Sequence edits in a minibinder against a sugar N-acetyltransferase

A binder at this site had to cover exposed leucine, alanine and glycine while accommodating the serine, threonine and glutamate beside them, whose polar groups are costly to bury without partners. This largely helical surface belonged to UDP-4-amino-4,6-dideoxy-N-acetyl-beta-L-altrosamine N-acetyltransferase from Pseudomonadota.

Target sequence: MSTSESLTIRPMRSADLGAVLAWRNRPEVRHCMFTDHEISLEEHTKWFSKMSNDASRRLLIVEDREVPLGFVNYSNVTPGAISDWGFYAAADAPRGSGKRLGAVAIAFAFESLKLHKICGQALDFNEKSIRMHLSLGFTREGVLRDQHLKNGFYHDLICFGLLRSEYHIANTPPYRYEA

Starting minibinder, 63 residues: SDDDRDFYAFALSFIFFFRAQAGADDRMIAELMRALQDFRENGDGARDRLNSLLEKYYRELFQ

The predicted pose of the binder on its target:
């Protein structure tokens, strides 16, 4: 368990570009995404510029002290919104970092961004993400059968939701937002 | 332009990140820094070379 002073969530900055790209392109992360496409540096920087200028988006890094746990993003952000999230862990994140990353990100979304609901999705073979959503308290809201073609196989898309009314701050490790 | 300023900052951050990697050496970093300086001085004509070097060395470090 981390101490109350050790966890931070903060905006992604240009200094994070190399690390986040490396995390995203690792085979175990990339193969669980909707495409197998390895992201180029040019694609990544264009994406960062676009998303950083979009007030409805949040690109976030969660750290334990100065050790990154991972990357989180939210879309359709406005107070009271129903937003989608995505996340992946840092390459060398300690065991259990995914749950800590997710718990802090959820707390930030409900407490600071004032969201009504967080929506998540996972391809049916992404067992780690499915277990993670359930362990974080998400409800499995549906299965879209054969929704995604990847590498010659059709896959179901598992849909998750978490309502603000289902969130309890006592279940969150202490953290601070560092702008 | 904002695009050129952003690209310079992004390239610099990649170079620092690469320098921290176990496979990086001084010649790689020096080549990248020279290409970064050339982009700073010459803009459009040097952008593609800098980007190509960044992509090349990313693949060498992470593949």
């Amino acid at each position: 368990m981390s101490t109350s002073e050790s966890l931070t969530i903060r905006p992604m900055r240009s200094a994070d570009l190399g690390a986040v790209l490396a995390w995203r392109n690792r085979p175990e992360v990339r193969h669980c995404m909707f495409t197998d496409h390895e992201i180029s540096l040019e694609e990544h920087t264009k994406w960062f510029s676009k998303m950083s200028n979009d007030a409805s988006r949040r690109l976030l890094i969660v750290e334990d002290r100065e050790v990154p746990l991972g990357f989180v993003n939210y879309s359709n952000v406005t107070p009271g919104a129903i937003s989608d999230w995505g996340f992946y862990a840092a390459a060398d994140a300690p065991r259990g970092s995914g749950k800590r990353l997710g718990a802090v990100a959820i707390a930030f979304a409900f407490e600071s961004l004032k969201l009504h609901k967080i929506c998540g999705q996972a391809l049916d073979f992404n067992e780690k993400s499915i277990r993670m959503h359930l362990s974080l308290g998400f409800t499995r809201e549906g299965v879209l059968r054969d929704q995604h073609l990847k590498n010659g196989f059709y896959h179901d898309l598992i849909c998750f939701g978490l309502l603000r009314s289902e969130y309890h701050i006592a279940n969150t490790p202490p953290y601070r937002y560092e702008a | 332009s904002d695009d050129d300023r952003d690209f310079y900052a992004f390239a610099l951050s990649f170079i620092f990140f690469f320098r921290a990697q176990a496979g990086a050496d001084d010649r790689m970093i020096a080549e990248l820094m020279r290409a970064l300086q050339d982009f700073r001085e010459n803009g459009d004509g040097a952008r593609d070379r800098l980007n190509s070097l960044l992509e090349k060395y990313y693949r060498e470090l992470f593949q």

All structures were computed, and each edit's effect was judged from the modelled interface rather than measured. Every candidate was made by editing the current lead, the best binder up to that point.

1. Changing tyrosine 58 to phenylalanine had a positive predicted effect. In the binder's third helix, Tyr58 had rested against target Leu21 and Leu41 and hydrogen-bonded to Asn25. Phenylalanine gave up that bond, kept both leucines and added target Ala22, suggesting that a wholly nonpolar ring suited this patch better. The candidate became the current lead.

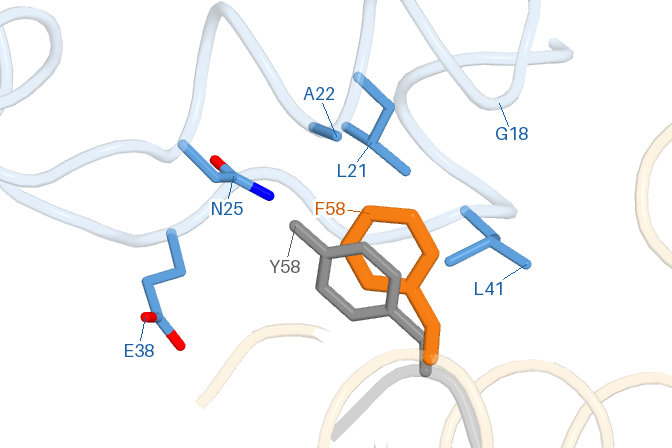
Tyrosine 58 (gray) to phenylalanine (orange), with target residues including Leu21, Ala22, Asn25 and Leu41 in blue. Here and below, any dashes link polar atoms that lie close in one sampled model; only those that persist from model to model count as bonds in the text.

2. Phenylalanine 10 to isoleucine, in the first helix, left predicted binding about the same. Isoleucine retained target Leu17 and Thr45 but no longer reached Ser14 or Phe48. Binder Phe14 also lost contact with target Thr45, and binder Gln63 its hydrogen bond to target Glu38. A smaller hydrophobic group apparently sufficed, but the edit was not kept.

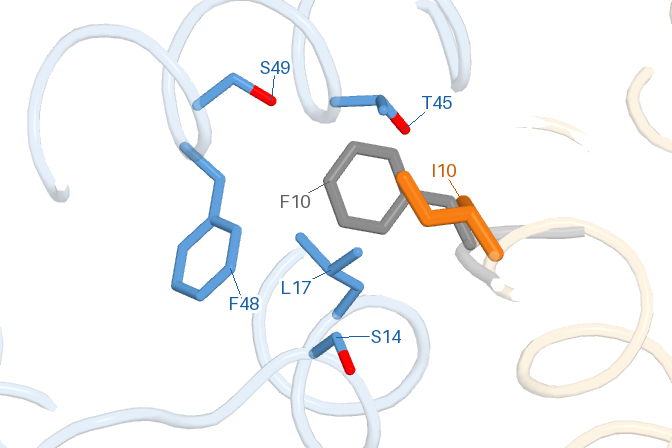
Phenylalanine 10 to isoleucine, beside target Ser14, Leu17, Thr45 and Phe48.

3. The edit of phenylalanine 10 to glutamate made predicted binding weaker. Glutamate touched target Leu17 and Thr45 and lost Ser14 and Phe48, just as isoleucine had. The likely cost was therefore the partial burial of a charge beside leucine. Phe10 stayed.

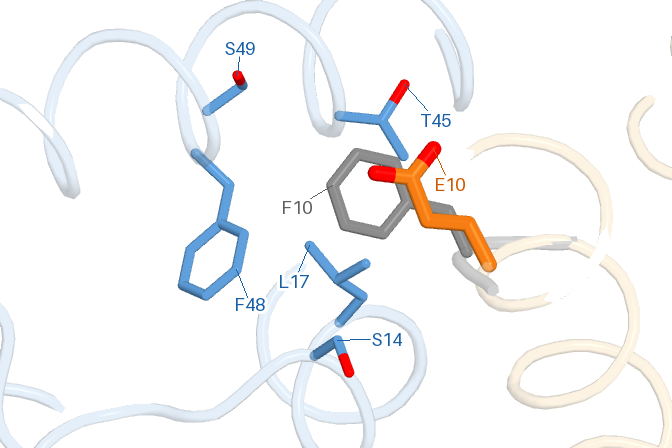
Phenylalanine 10 to glutamate, beside target Leu17, Thr45 and Phe48.

4. With glutamate 55 changed to aspartate, the candidate was predicted to bind more weakly. From the third helix, Glu55 had contacted target Ser40 and Leu41 and hydrogen-bonded to the backbone of Leu41 and Glu42. Aspartate, equally charged but a carbon shorter, kept only the bond to Leu41, so reach probably mattered. Although binder Leu54 gained contact with target Leu41, the edit was dropped.

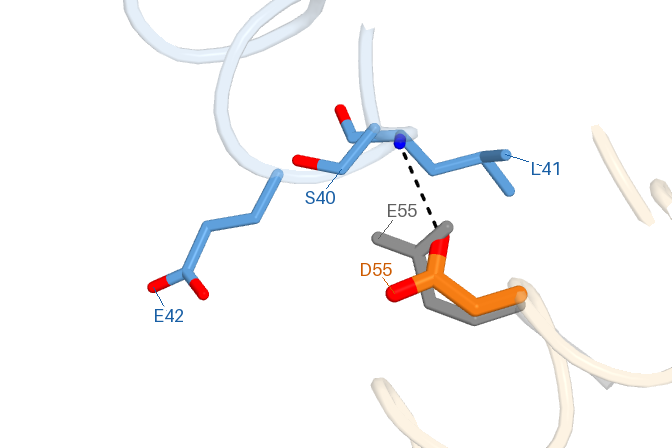
Glutamate 55 to aspartate, with target Ser40, Leu41 and Glu42.

5. Phenylalanine 17 to tryptophan had a large negative predicted effect. The original first-helix ring lay over target Gly18, Ala19 and Ala22, small residues that allow a close approach. A larger ring may not have fitted, but the candidate could not be placed reliably on the target, leaving no contacts to test this idea. The current lead stood.

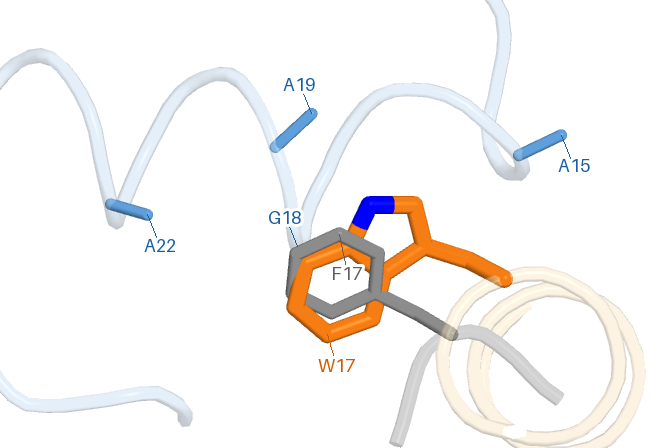
Phenylalanine 17 to tryptophan, with target Ala15, Gly18, Ala19 and Ala22.

6. A candidate combining phenylalanine 14 to tyrosine with phenylalanine 62 to valine was predicted to bind more tightly. In the first helix, Tyr14 kept target Leu17, Gly18 and Leu41, lost Leu21, and hydrogen-bonded to Thr45 where phenylalanine had only packed. In the third, Val62 preserved the contact with target Ala22. Binder Phe58 and Gln63 newly touched target Gly18 and Asn25, respectively, while binder Ser13 lost its bond to the backbone of target Ser14. The added hydroxyl plausibly helped, but neither edit was tested alone. Both were carried forward.

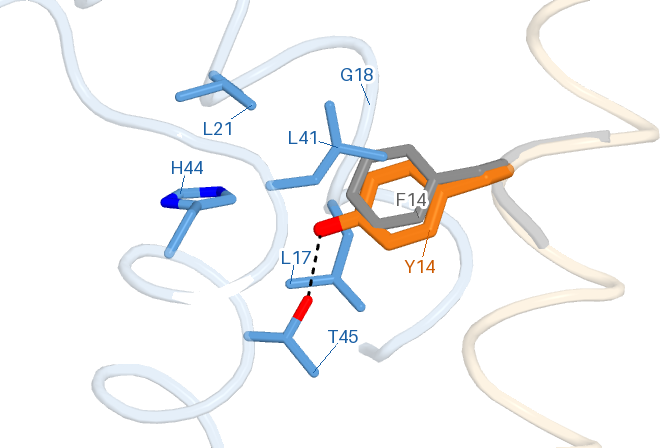
Phenylalanine 14 to tyrosine, among target Leu17, Gly18, Leu41 and Thr45.

7. After the edit of asparagine 51 to leucine, predicted binding was stronger. Asn51, in the third helix, had only grazed target Glu42, whereas leucine settled against it, and binder Leu54 gained contact with target Leu41. Glutamate has a hydrocarbon stretch below its charged tip, which may have offered leucine a suitable surface. This candidate became the current lead.

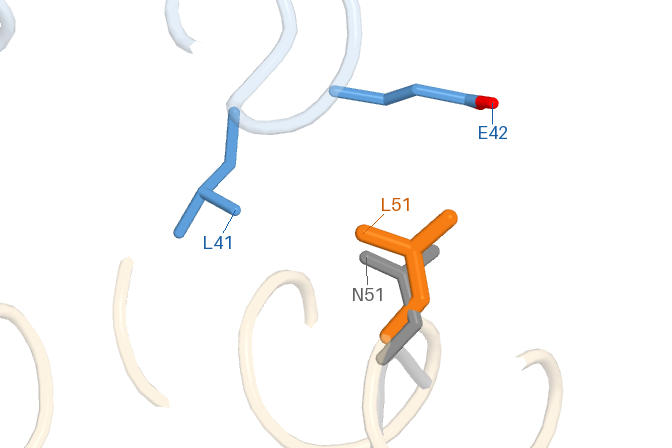
Asparagine 51 to leucine, next to target Leu41 and Glu42.

8. Tyrosine 14 to aspartate, together with glutamate 55 to tyrosine, made predicted binding much weaker. No dependable bound arrangement emerged. The edits removed both the ring that bonded to target Thr45 and the carboxylate that held the backbone of target Leu41 and Glu42. Either loss could have contributed, and neither edit was kept.

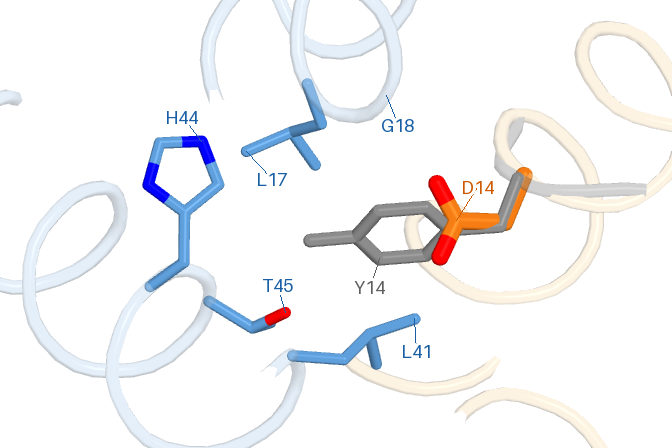
Tyrosine 14 to aspartate, overlaid on the earlier design's pose, near target Leu17, Leu41 and Thr45.

9. For leucine 51 to valine with leucine 54 to histidine, the predicted effect was strongly negative. These leucines had covered target Glu42 and Leu41, respectively. Valine is shorter and less favorable in helices, and histidine is more polar, but the candidate's position was too uncertain to show what mattered. Both leucines were retained.

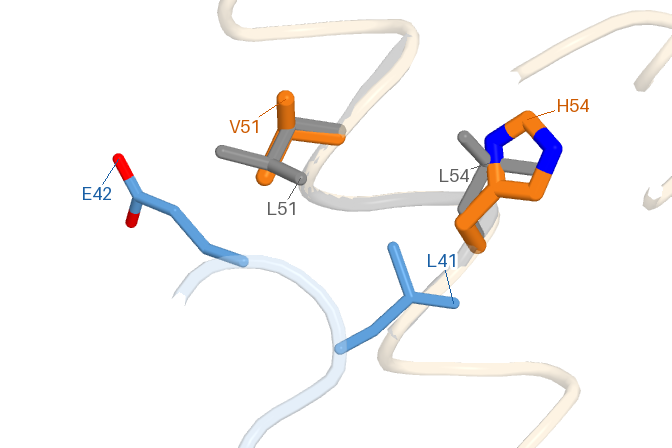
Leucine 51 to valine and leucine 54 to histidine, overlaid on the earlier design's pose, with target Leu41 and Glu42.

10. Changing phenylalanine 10 to asparagine had a negative predicted effect. Asparagine hydrogen-bonded to target Ser14 and still touched Leu17 and Thr45, but gave up Phe48 and Ser49. In this background, the new bond apparently did not repay the loss of the ring's broad coverage. The edit was discarded.

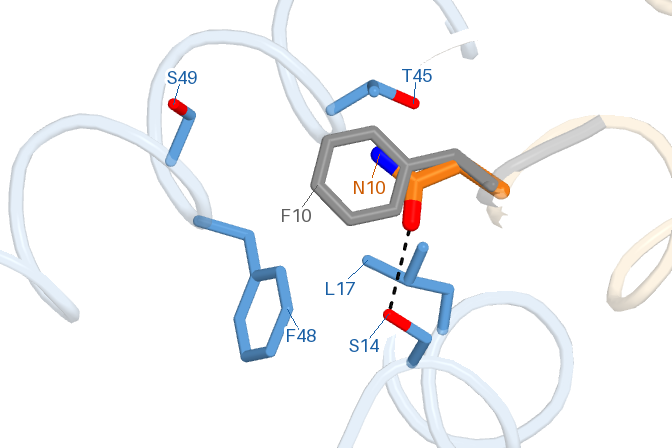
Phenylalanine 10 to asparagine, with target Ser14, Leu17, Thr45, Phe48 and Ser49.

11. The candidate carrying aspartate 26 to proline and phenylalanine 58 to tryptophan was predicted to bind much more weakly. Position 26, in the second helix, had no persistent target contact before or after. Trp58 kept target Gly18, Leu21 and Ala22 and added Leu41, but binder Val62 lost target Ala22, and binder Glu55 came near the like charge of target Glu42. The bulkier ring may have shifted the interface, or proline may have disturbed its helix. Neither edit was adopted.

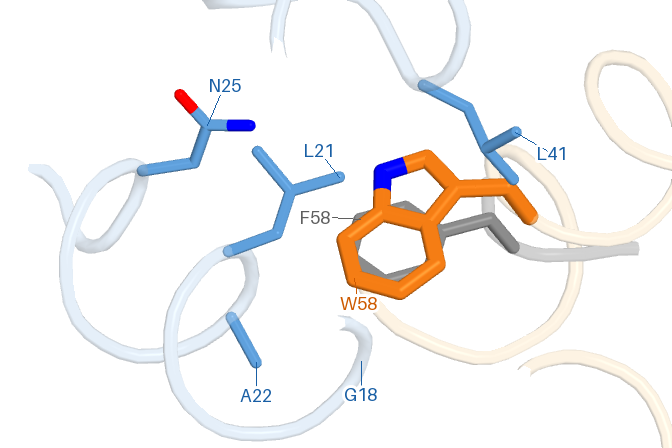
Phenylalanine 58 to tryptophan, with target Gly18, Leu21, Ala22 and Leu41.

12. Alanine 9 to glutamate had an essentially neutral predicted effect. Alanine had made no lasting contact from the first helix, while glutamate hydrogen-bonded to target Ser14. Such a peripheral bond may gain little over bonds to water. The current lead was unchanged.

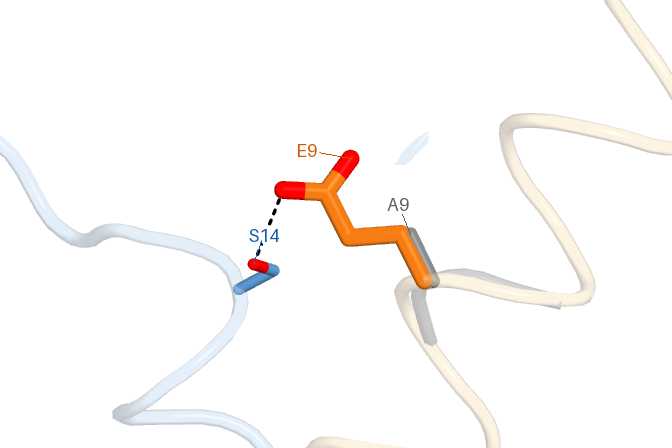
Alanine 9 to glutamate, beside target Ser14.

13. With tyrosine 14 changed to tryptophan, predicted binding was far weaker. Tryptophan preserved tyrosine's contacts, including a hydrogen bond to target Thr45, and added Leu21 and His44. However, binder Phe58 lost target Gly18 and Ala22, suggesting that the larger ring made room at its neighbor's expense. Tyr14 was retained.

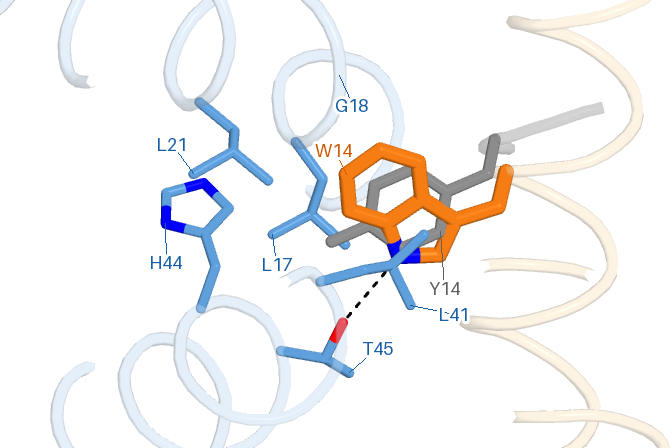
Tyrosine 14 to tryptophan, among target Gly18, Leu21, His44 and Thr45.

14. Pairing phenylalanine 10 to asparagine with glutamate 55 to alanine gave a large negative predicted effect. The modelled complex was too uncertain to interpret. Asn10 alone had cost less in the same background, so alanine probably added to the damage, since its side chain cannot bond to the backbone of target Leu41 and Glu42. The candidate was set aside.

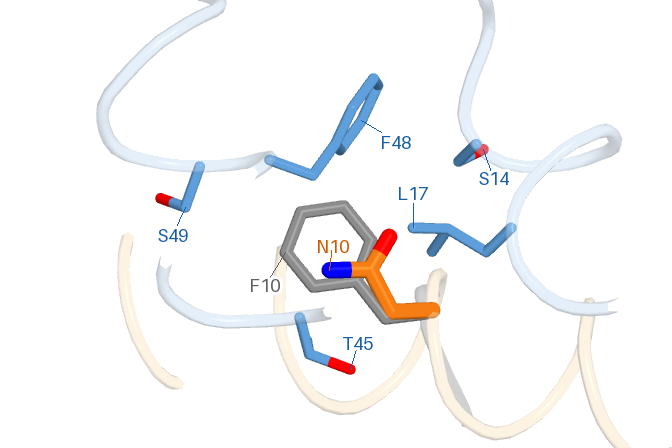
Phenylalanine 10 to asparagine, overlaid on the earlier design's pose, near target Leu17, Thr45 and Phe48.

15. Arginine 47 to tyrosine and arginine 49 to alanine, both in the third helix, together made predicted binding stronger. Neither arginine had consistently engaged the target, nor did Ala49. Tyr47, however, hydrogen-bonded to target Glu42, and binder Phe7 gained contact with target Thr45. A hydroxyl donor suits glutamate, though the share due to each edit was unresolved. Both entered the current lead.

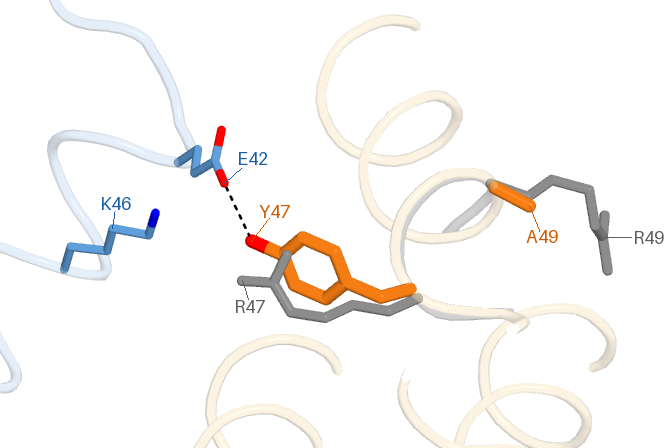
Arginine 47 to tyrosine and arginine 49 to alanine, with target Glu42 and Lys46.

16. Phenylalanine 10 to asparagine, made in this new background, left predicted binding roughly unchanged. Asparagine again bonded to target Ser14, kept Leu17 and Thr45, and lost Phe48 and Ser49. These contacts did not explain the difference from candidate 10, although the interface may have come to depend less on this ring. Phe10 remained.

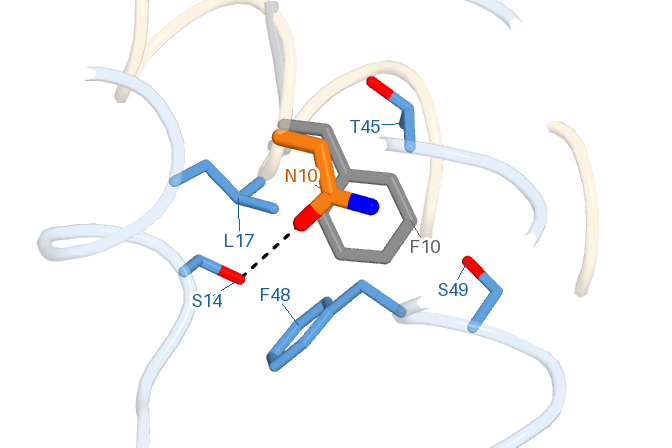
Phenylalanine 10 to asparagine, beside target Ser14, Leu17, Thr45 and Phe48.

17. With serine 13 to glycine and phenylalanine 16 to leucine, both in the first helix, the candidate was predicted to bind about as tightly as the current lead. Ser13 had touched and hydrogen-bonded to target Ser14, whereas glycine merely brushed Ser14 and Ala15. Position 16 made no stable contact in either form. Binder Glu55 also lost its backbone bonds and lay near the like charge of target Glu42. The contacts left unexplained why this cost so little. Neither edit was kept.

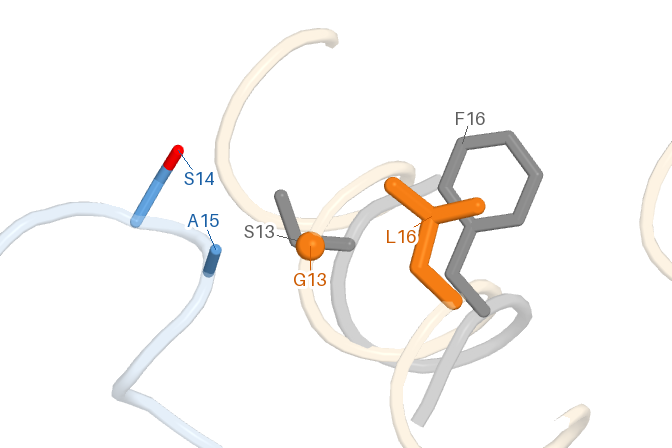
Serine 13 to glycine and phenylalanine 16 to leucine, with target Ser14 and Ala15.

Candidate 15 was the best overall, differing from the start by Tyr14, Tyr47, Ala49, Leu51, Phe58 and Val62. It was predicted to bind far more tightly than the starting design, and its interface was modelled with confidence.

Final sequence: SDDDRDFYAFALSYIFFFRAQAGADDRMIAELMRALQDFRENGDGAYDALLSLLEKYFRELVQ

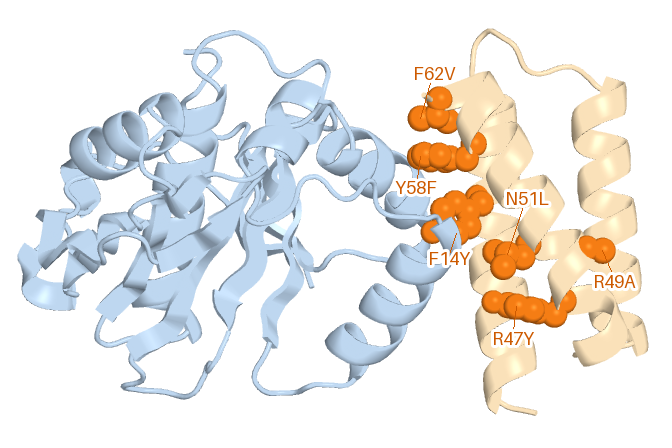
The final complex, with the target pale blue, the binder pale orange and side chains that differ from the start as orange spheres.

The predictions favored moderately sized rings over the target's nonpolar patch: binder Phe17 on target Gly18 and Ala19, binder Phe58 on target Gly18, Leu21, Ala22 and Leu41, and binder Tyr14 combining packing with a hydrogen bond to target Thr45. Valine sufficed at binder position 62. Around target Leu41 and Glu42, they favored leucines at binder positions 51 and 54, a hydrogen-bonding tyrosine at 47 (tested only with Ala49), and a glutamate at 55 long enough to reach the target backbone. Position 10 accepted phenylalanine or isoleucine, while tolerance of asparagine depended on background.

The predictions disfavored tryptophan at 14 or 17, glutamate at 10 and aspartate at 55. Tryptophan at 58, aspartate at 14 and replacement of the two leucines also fared poorly, though only in paired edits. Overall, they favored side chains that fitted alongside their neighbors over those that simply touched more of the target.